# A Helical Minibinder for a Nocardia YbaB/EbfC Protein

The target is a YbaB/EbfC DNA-binding family protein from Nocardia: MSNPVMDEIEARARRALNRLRDLGDEMAKVRARESSEDGAVTVEVDGSGALRDLRFTSAVSRMSPGEFEQVVVSTAHRAAAEAMARMGALITEFNEESAAQT

The starting design is a minibinder of 76 residues: MSESSPELTEEELEELQEITEEVKEKVTIIIALIASGGDSEEASKEPRKELRKLLSRIQSILRKKIIAAEEKRKKK

Predicted structure:
Amino acid sequence: MSNPVMDEIEARARRALNRLRDLGDEMAKVRARESSEDGAVTVEVDGSGALRDLRFTSAVSRMSPGEFEQVVVSTAHRAAAEAMARMGALITEFNEESAAQT
Amino acid sequence: MSESSPELTEEELEELQEITEEVKEKVTIIIALIASGGDSEEASKEPRKELRKLLSRIQSILRKKIIAAEEKRKKK
């Protein structure tokens, strides 16, 4: 019934699928958190670039609305860049591991 | 409102949470536009305007509570 060659091919395919699932799980855990210079604004983003958390101190009430907007956007941009860098590192590691499997 | 003075009511907390969710959405859009690498200044103009409105609402709530806390402190 079973074919040893086909069993080995199936096992290799299953291991590859498990590695893909593990990569997806690691990517889902990516978070990056950044704060403005004075700590007035703190942002956390996930690996998709979506904001997961946004916190303010009372210092933001002394800013102009334009200043507040600039601080929020620049802080979120730094967090997104870090999250994307972590995502890229996970993908690079996965690809290098896959290439090493010979 | 000067009931319990400086602390946020449950209603105010819910309002801040809703505004914060909208802020997160607008910031996510703006960051995506910046990352696209095109001429994003014009494309992000409208969501930045909306973001400033939301942030002003947050500032208004916080400023109201800071003023109430300062008035209470000065009376003591």

The site runs from target Gly49 to Ala80. A strand carrying Leu54 and Phe56 forms one side, and a helix carrying Phe68, Glu69, Ala76 and His77 forms the other. Between them, the chain turns through a stretch that includes Val60, Ser61 and Met63. The binder lays two helices across this surface. Helix 1 meets the strand and the later part of the target helix, while helix 2 meets the earlier part of that helix, the connecting stretch and Phe56.

All structures and binding outcomes here come from prediction rather than measurement. Each step makes one substitution in the working design, the best design found so far, and is judged against it.

## The strand and the target helix

Step 1. If the binder is given Lys24→Met, it is predicted to bind the target better. Position 24, in helix 1, lies against target Leu51, Asp53 and Leu54 with either side chain. Since the partners are unchanged, the gain probably reflects the character of the contact: methionine offers a similar flexible reach without bringing a charge close to two leucines. Met24 joins the working design.

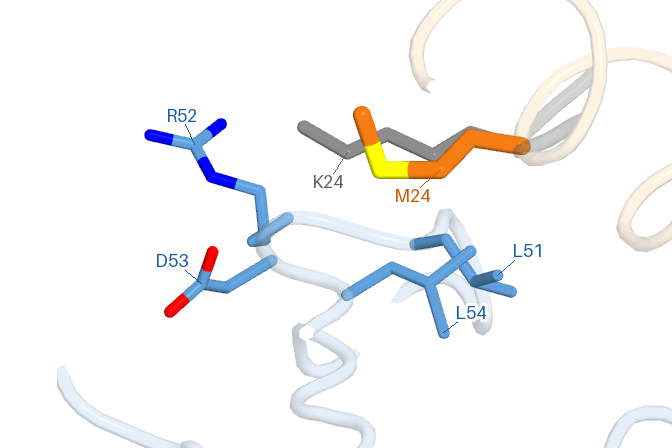
Lys24→Met beside target Leu51, Arg52, Asp53 and Leu54, with the old side chain in gray, the new one in orange and target residues in blue. Throughout, dashed lines are the polar contacts of just the one model drawn; the text goes by what most predictions agree on, which may be fewer bonds.

Step 2. Arg48→Ala is likely to be detrimental to binding. Arg48, in helix 2, forms a salt bridge with target Glu69, whereas the short, uncharged alanine only grazes that residue. Loss of the charge pair is the simplest explanation, and Arg48 stays.

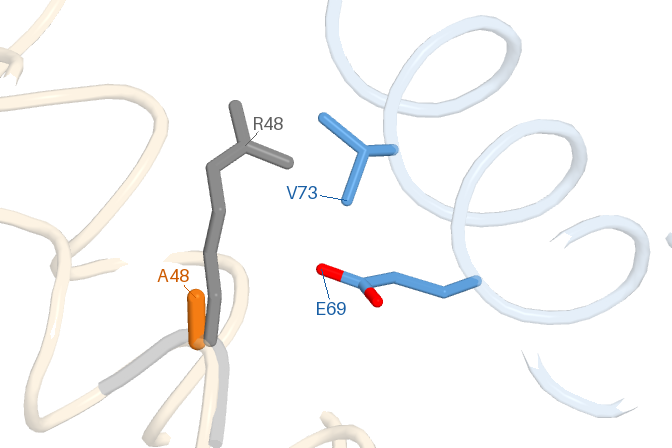
Arg48→Ala with target Glu69 and Val73.

Step 3. With Ile31→Gly introduced, predicted affinity falls sharply. The isoleucine, in helix 1, rests on target Ala76 and His77, but glycine has no side chain and keeps no lasting contact. Glycine also favors helices poorly, so the substitution may both empty a packing site and loosen the binder. Ile31 is retained.

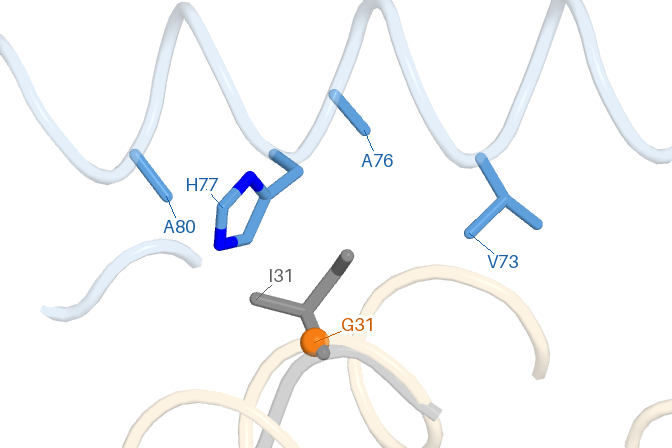
Ile31→Gly with target Val73, Ala76, His77 and Ala80.

## Helix 2 and the connecting stretch

Step 4. Consider Leu55→Arg, which is expected to weaken binding greatly. Leu55 sits against target Phe68 and Glu69. Arginine instead lies against Pro65 and Phe68 and forms hydrogen bonds to the backbone of Ser61 and Met63. Meanwhile the binder's Gln59 loses its bonds to the target backbone at Val60 and Met63, along with its contact with Phe68, and bonds to Ser61 instead. The new hydrogen bonds apparently cannot pay for disturbing a neighbor and placing a charge in a largely nonpolar spot. Leu55 stays.

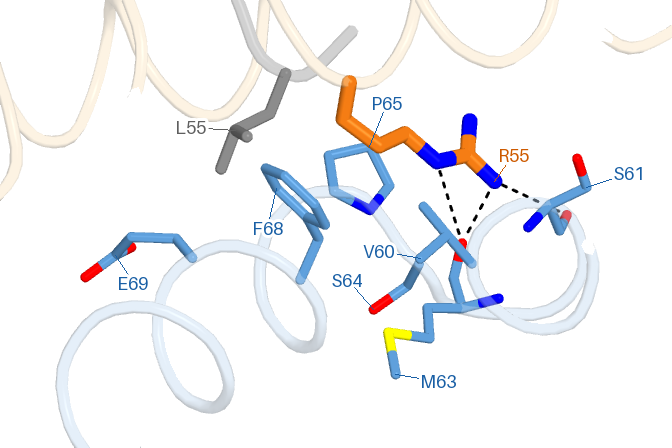
Leu55→Arg with target Val60, Ser61, Met63, Pro65, Phe68 and Glu69.

Step 5. For the Arg63→Phe variant, computed affinity drops steeply. Arg63 lies against target Ser61 and forms a hydrogen bond to its backbone. The phenylalanine ring cannot donate such a bond and hardly reaches the serine, which suggests that this spot needs a polar partner more than nonpolar bulk. Arg63 is kept.

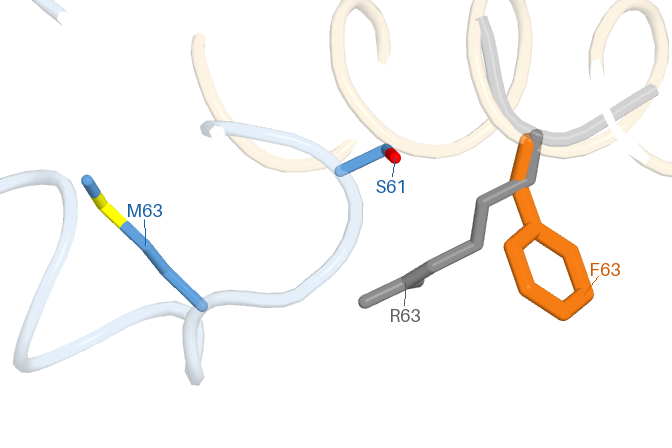
Arg63→Phe with target Ser61 and Met63.

Step 6. The prediction for Gln59→Leu is roughly unchanged affinity. Glutamine bonds to the backbone of target Val60 and Met63 and touches Ser61 and Phe68. Leucine gives up those bonds but fits against Val60, Pro65 and Phe68, and the binder's Arg52 gains a contact with target Gly66. Nonpolar packing seems to balance the lost polar contacts. With no clear gain, Gln59 remains.

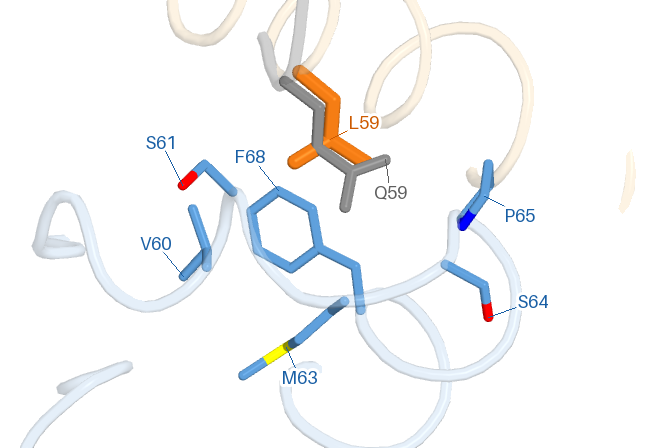
Gln59→Leu with target Val60, Ser61, Met63, Pro65 and Phe68.

## The periphery

Step 7. Given Pro6→Leu, the binder is predicted to hold the target more tightly. Pro6 lies in a loop near the binder's N terminus and has no stable contact with the target, and leucine merely brushes target Ser58. So little contact does not explain the gain, although removing proline's backbone constraint might contribute. Leu6 is carried forward with Met24.

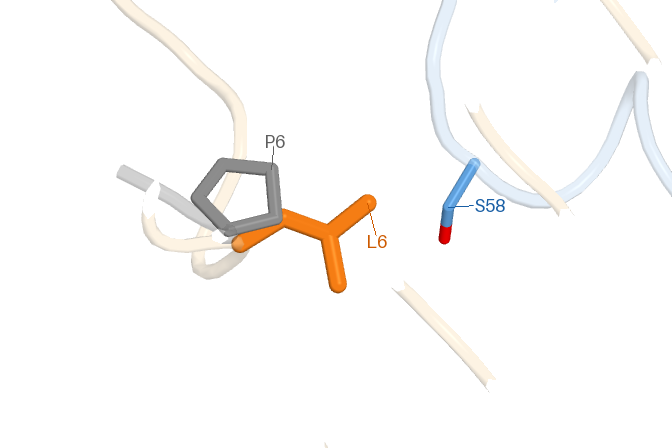
Pro6→Leu with target Ser58.

Step 8. Ala43→Arg is likely to be neutral for binding. Neither side chain at this helix 2 position makes a persistent contact with the target, so the added charge presumably finds no partner there. The working design keeps Ala43.

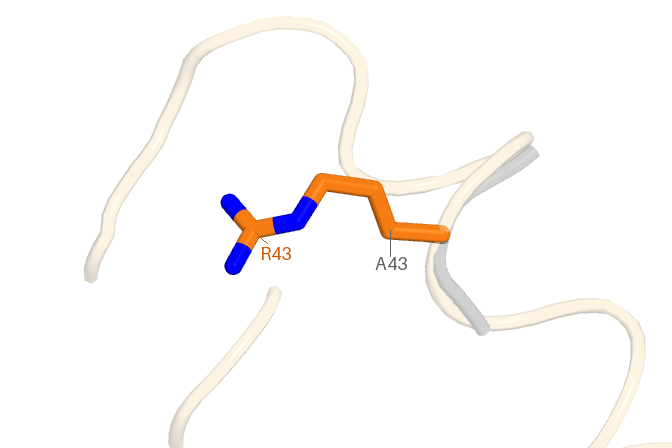
Ala43→Arg, with no target residue near enough to be drawn.

## The target backbone on either side of the strand

Step 9. With Gln59→Met in place, modelled affinity falls. The hydrogen bonds to target Val60 and Met63 give way to packing against Met63, Ser64 and Pro65, while contact with Phe68 persists. Binder Val27 and Ile30 also pick up target Val72 and Val73, respectively. Unlike leucine, methionine does not make up for the lost bonds, perhaps because its longer, more flexible chain settles away from Val60. Gln59 stays.

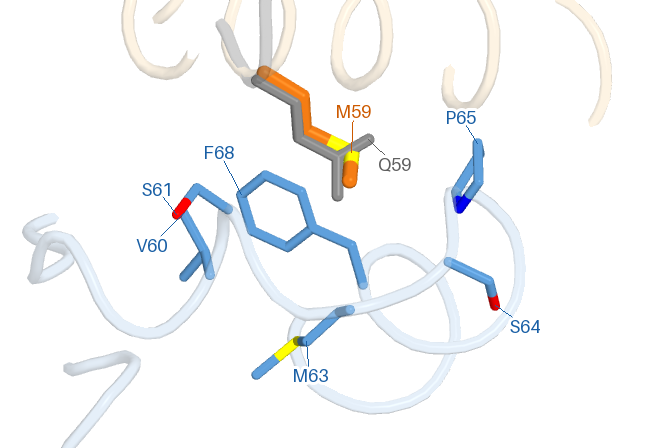
Gln59→Met with target Val60, Met63, Ser64, Pro65 and Phe68.

Step 10. Consider Thr28→Gln, which is expected to leave binding much as it is. In the working design, this helix 1 threonine touches target Ala50 and bonds to the backbone of Leu51. Glutamine keeps that bond and adds one to the backbone of Gly49 but loses the Ala50 contact, while binder Ile30 gains contact with target Val73. The exchange appears even, and Thr28 is retained.

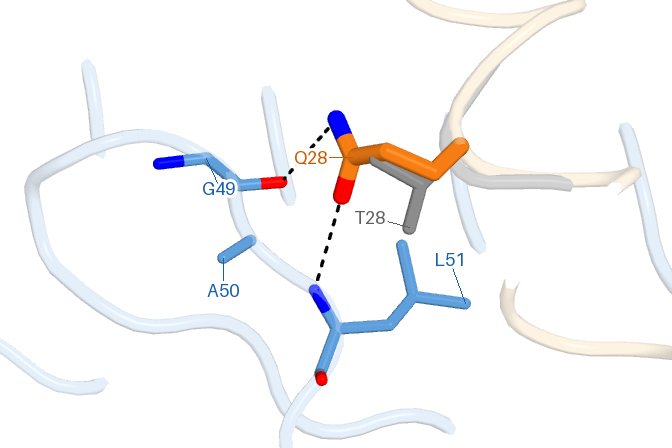
Thr28→Gln with target Gly49, Ala50 and Leu51.

## Around target Glu69 and Leu54

Step 11. For the Arg48→Ile variant, predicted affinity falls far below that of the working design. Isoleucine cannot reproduce the salt bridge to target Glu69. The binder is no longer placed reliably on the target, so its new contacts cannot be described. Arg48 remains.

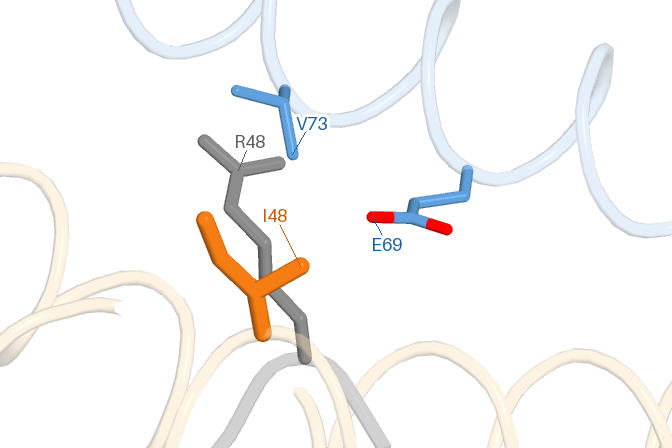
Arg48→Ile with target Glu69 and Val73.

Step 12. The prediction for Met24→His is a large loss of affinity. Methionine lies along target Leu51, Asp53 and Leu54, whereas the histidine variant yields no trustworthy bound arrangement. Both lysine and methionine can occupy this site, so it may need a slender, flexible chain and accommodate a rigid, polar ring poorly. Met24 stays.

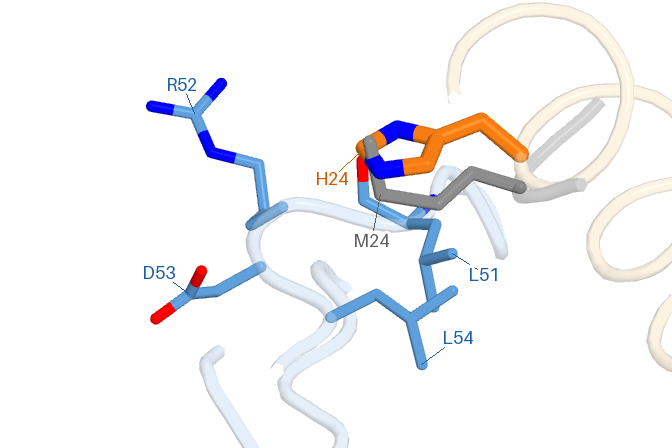
Met24→His with target Leu51, Arg52, Asp53 and Leu54.

Step 13. If the binder is given Arg48→Asn, it is expected to bind far more weakly. Asparagine is polar, but it lacks the length and charge to form arginine's salt bridge with target Glu69, and the binder's placement is again uncertain. All three replacements of Arg48 remove the charge and do worse, although the contacts do not explain why alanine costs least. Arg48 is kept.

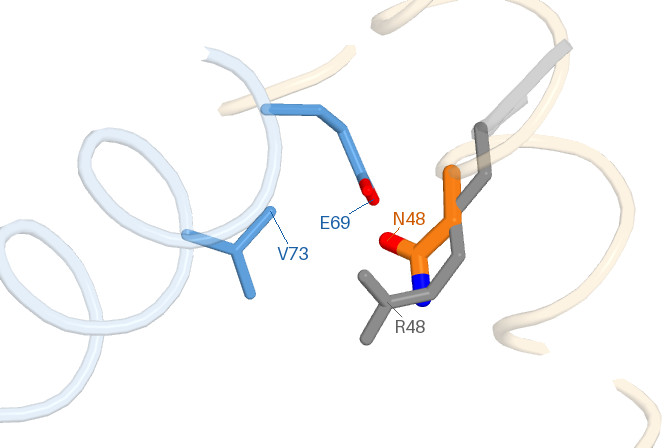
Arg48→Asn with target Glu69 and Val73.

## Around target Phe56 and Phe68

Step 14. Ile58→Leu is predicted to be detrimental to binding. Both isomers reach from helix 2 to target Phe56 and Phe68, and the variant adds a contact between binder Ile30 and target Val73. The contacts therefore do not account for the loss. Isoleucine's branching may simply fit the two rings better, and Ile58 stays.

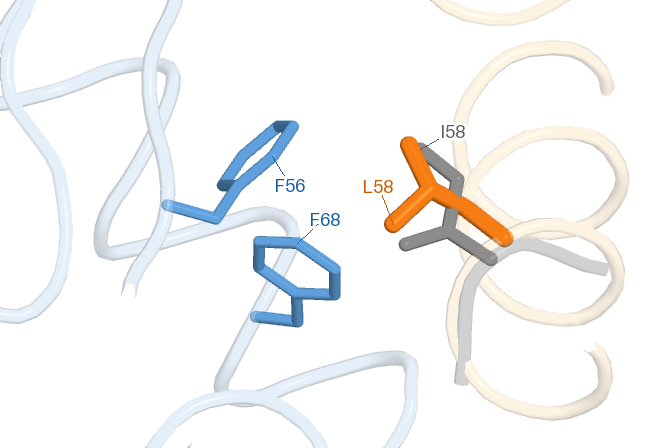
Ile58→Leu with target Phe56 and Phe68.

Step 15. With Gln59→Arg introduced, computed affinity declines. Arginine keeps a hydrogen bond to the backbone of target Met63, but it trades Val60 for Ser61 and no longer rests on Phe68. Binder Leu55 gains contact with target Val72. Like methionine, arginine may be too long to sit as glutamine does, so the ability to donate hydrogen bonds seems insufficient by itself. Gln59 is retained.

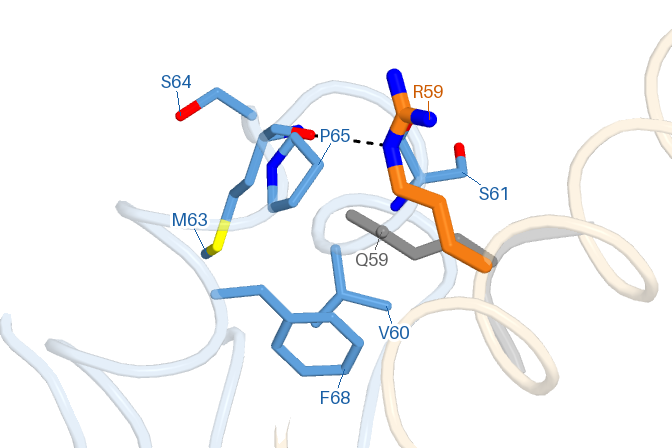
Gln59→Arg with target Val60, Ser61, Met63 and Phe68.

Step 16. Consider Gln59→Leu again, now with Leu6 present: predicted binding stays about level. Leucine once more exchanges the backbone hydrogen bonds for packing against target Val60, Pro65 and Phe68, while binder Val27 and Ile30 gain contacts with target Val72 and Val73. Agreement with step 6 supports the idea that this position can be filled in two comparable ways. Gln59 remains.

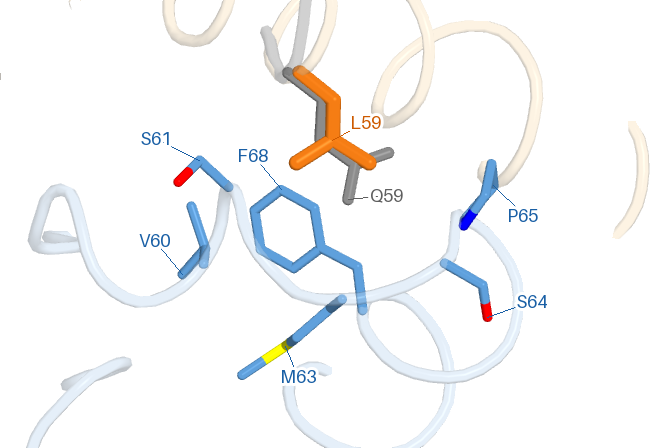
Gln59→Leu beside target Val60, Met63, Pro65 and Phe68.

## The complete interface

The best design carries Pro6→Leu + Lys24→Met: MSESSLELTEEELEELQEITEEVMEKVTIIIALIASGGDSEEASKEPRKELRKLLSRIQSILRKKIIAAEEKRKKK

It is predicted to bind far better than the starting design, and its interface is modelled with confidence.

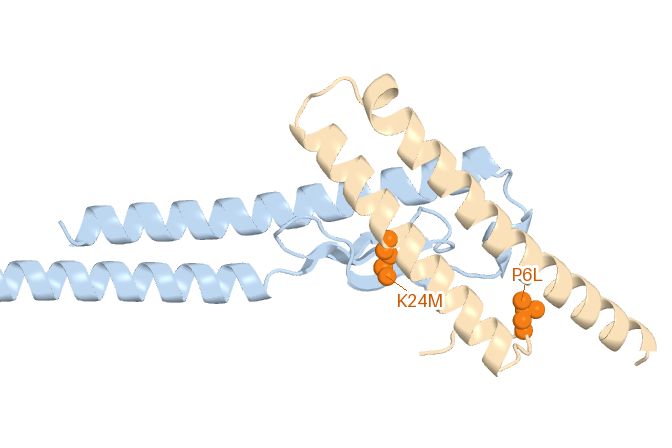
The final complex, with the target in pale blue, the binder in pale orange and the substituted side chains, Leu6 and Met24, as orange spheres.

The predictions favor a binder with a well-fitted nonpolar center. On helix 1, this means methionine at 24 against target Leu51 and Leu54, and isoleucine at 31 against Ala76 and His77. On helix 2, it means leucine at 55 against target Phe68, and isoleucine at 58 against both Phe56 and Phe68. Leucine is also preferred to proline at binder position 6, for reasons that remain unclear.

Around this center, the predictions favor arginine at 48 to pair with target Glu69, which binder Arg52 also engages, and arginine at 63 to bond to the target backbone at Ser61 and Met63. Binder position 59 accepts glutamine or leucine, 28 accepts threonine or glutamine, and 43 accepts alanine or arginine. The changes to avoid, by the same predictions, are replacing the arginine at 48 or 63 and introducing histidine at 24, glycine at 31, arginine at 55, leucine at 58, or methionine or arginine at 59.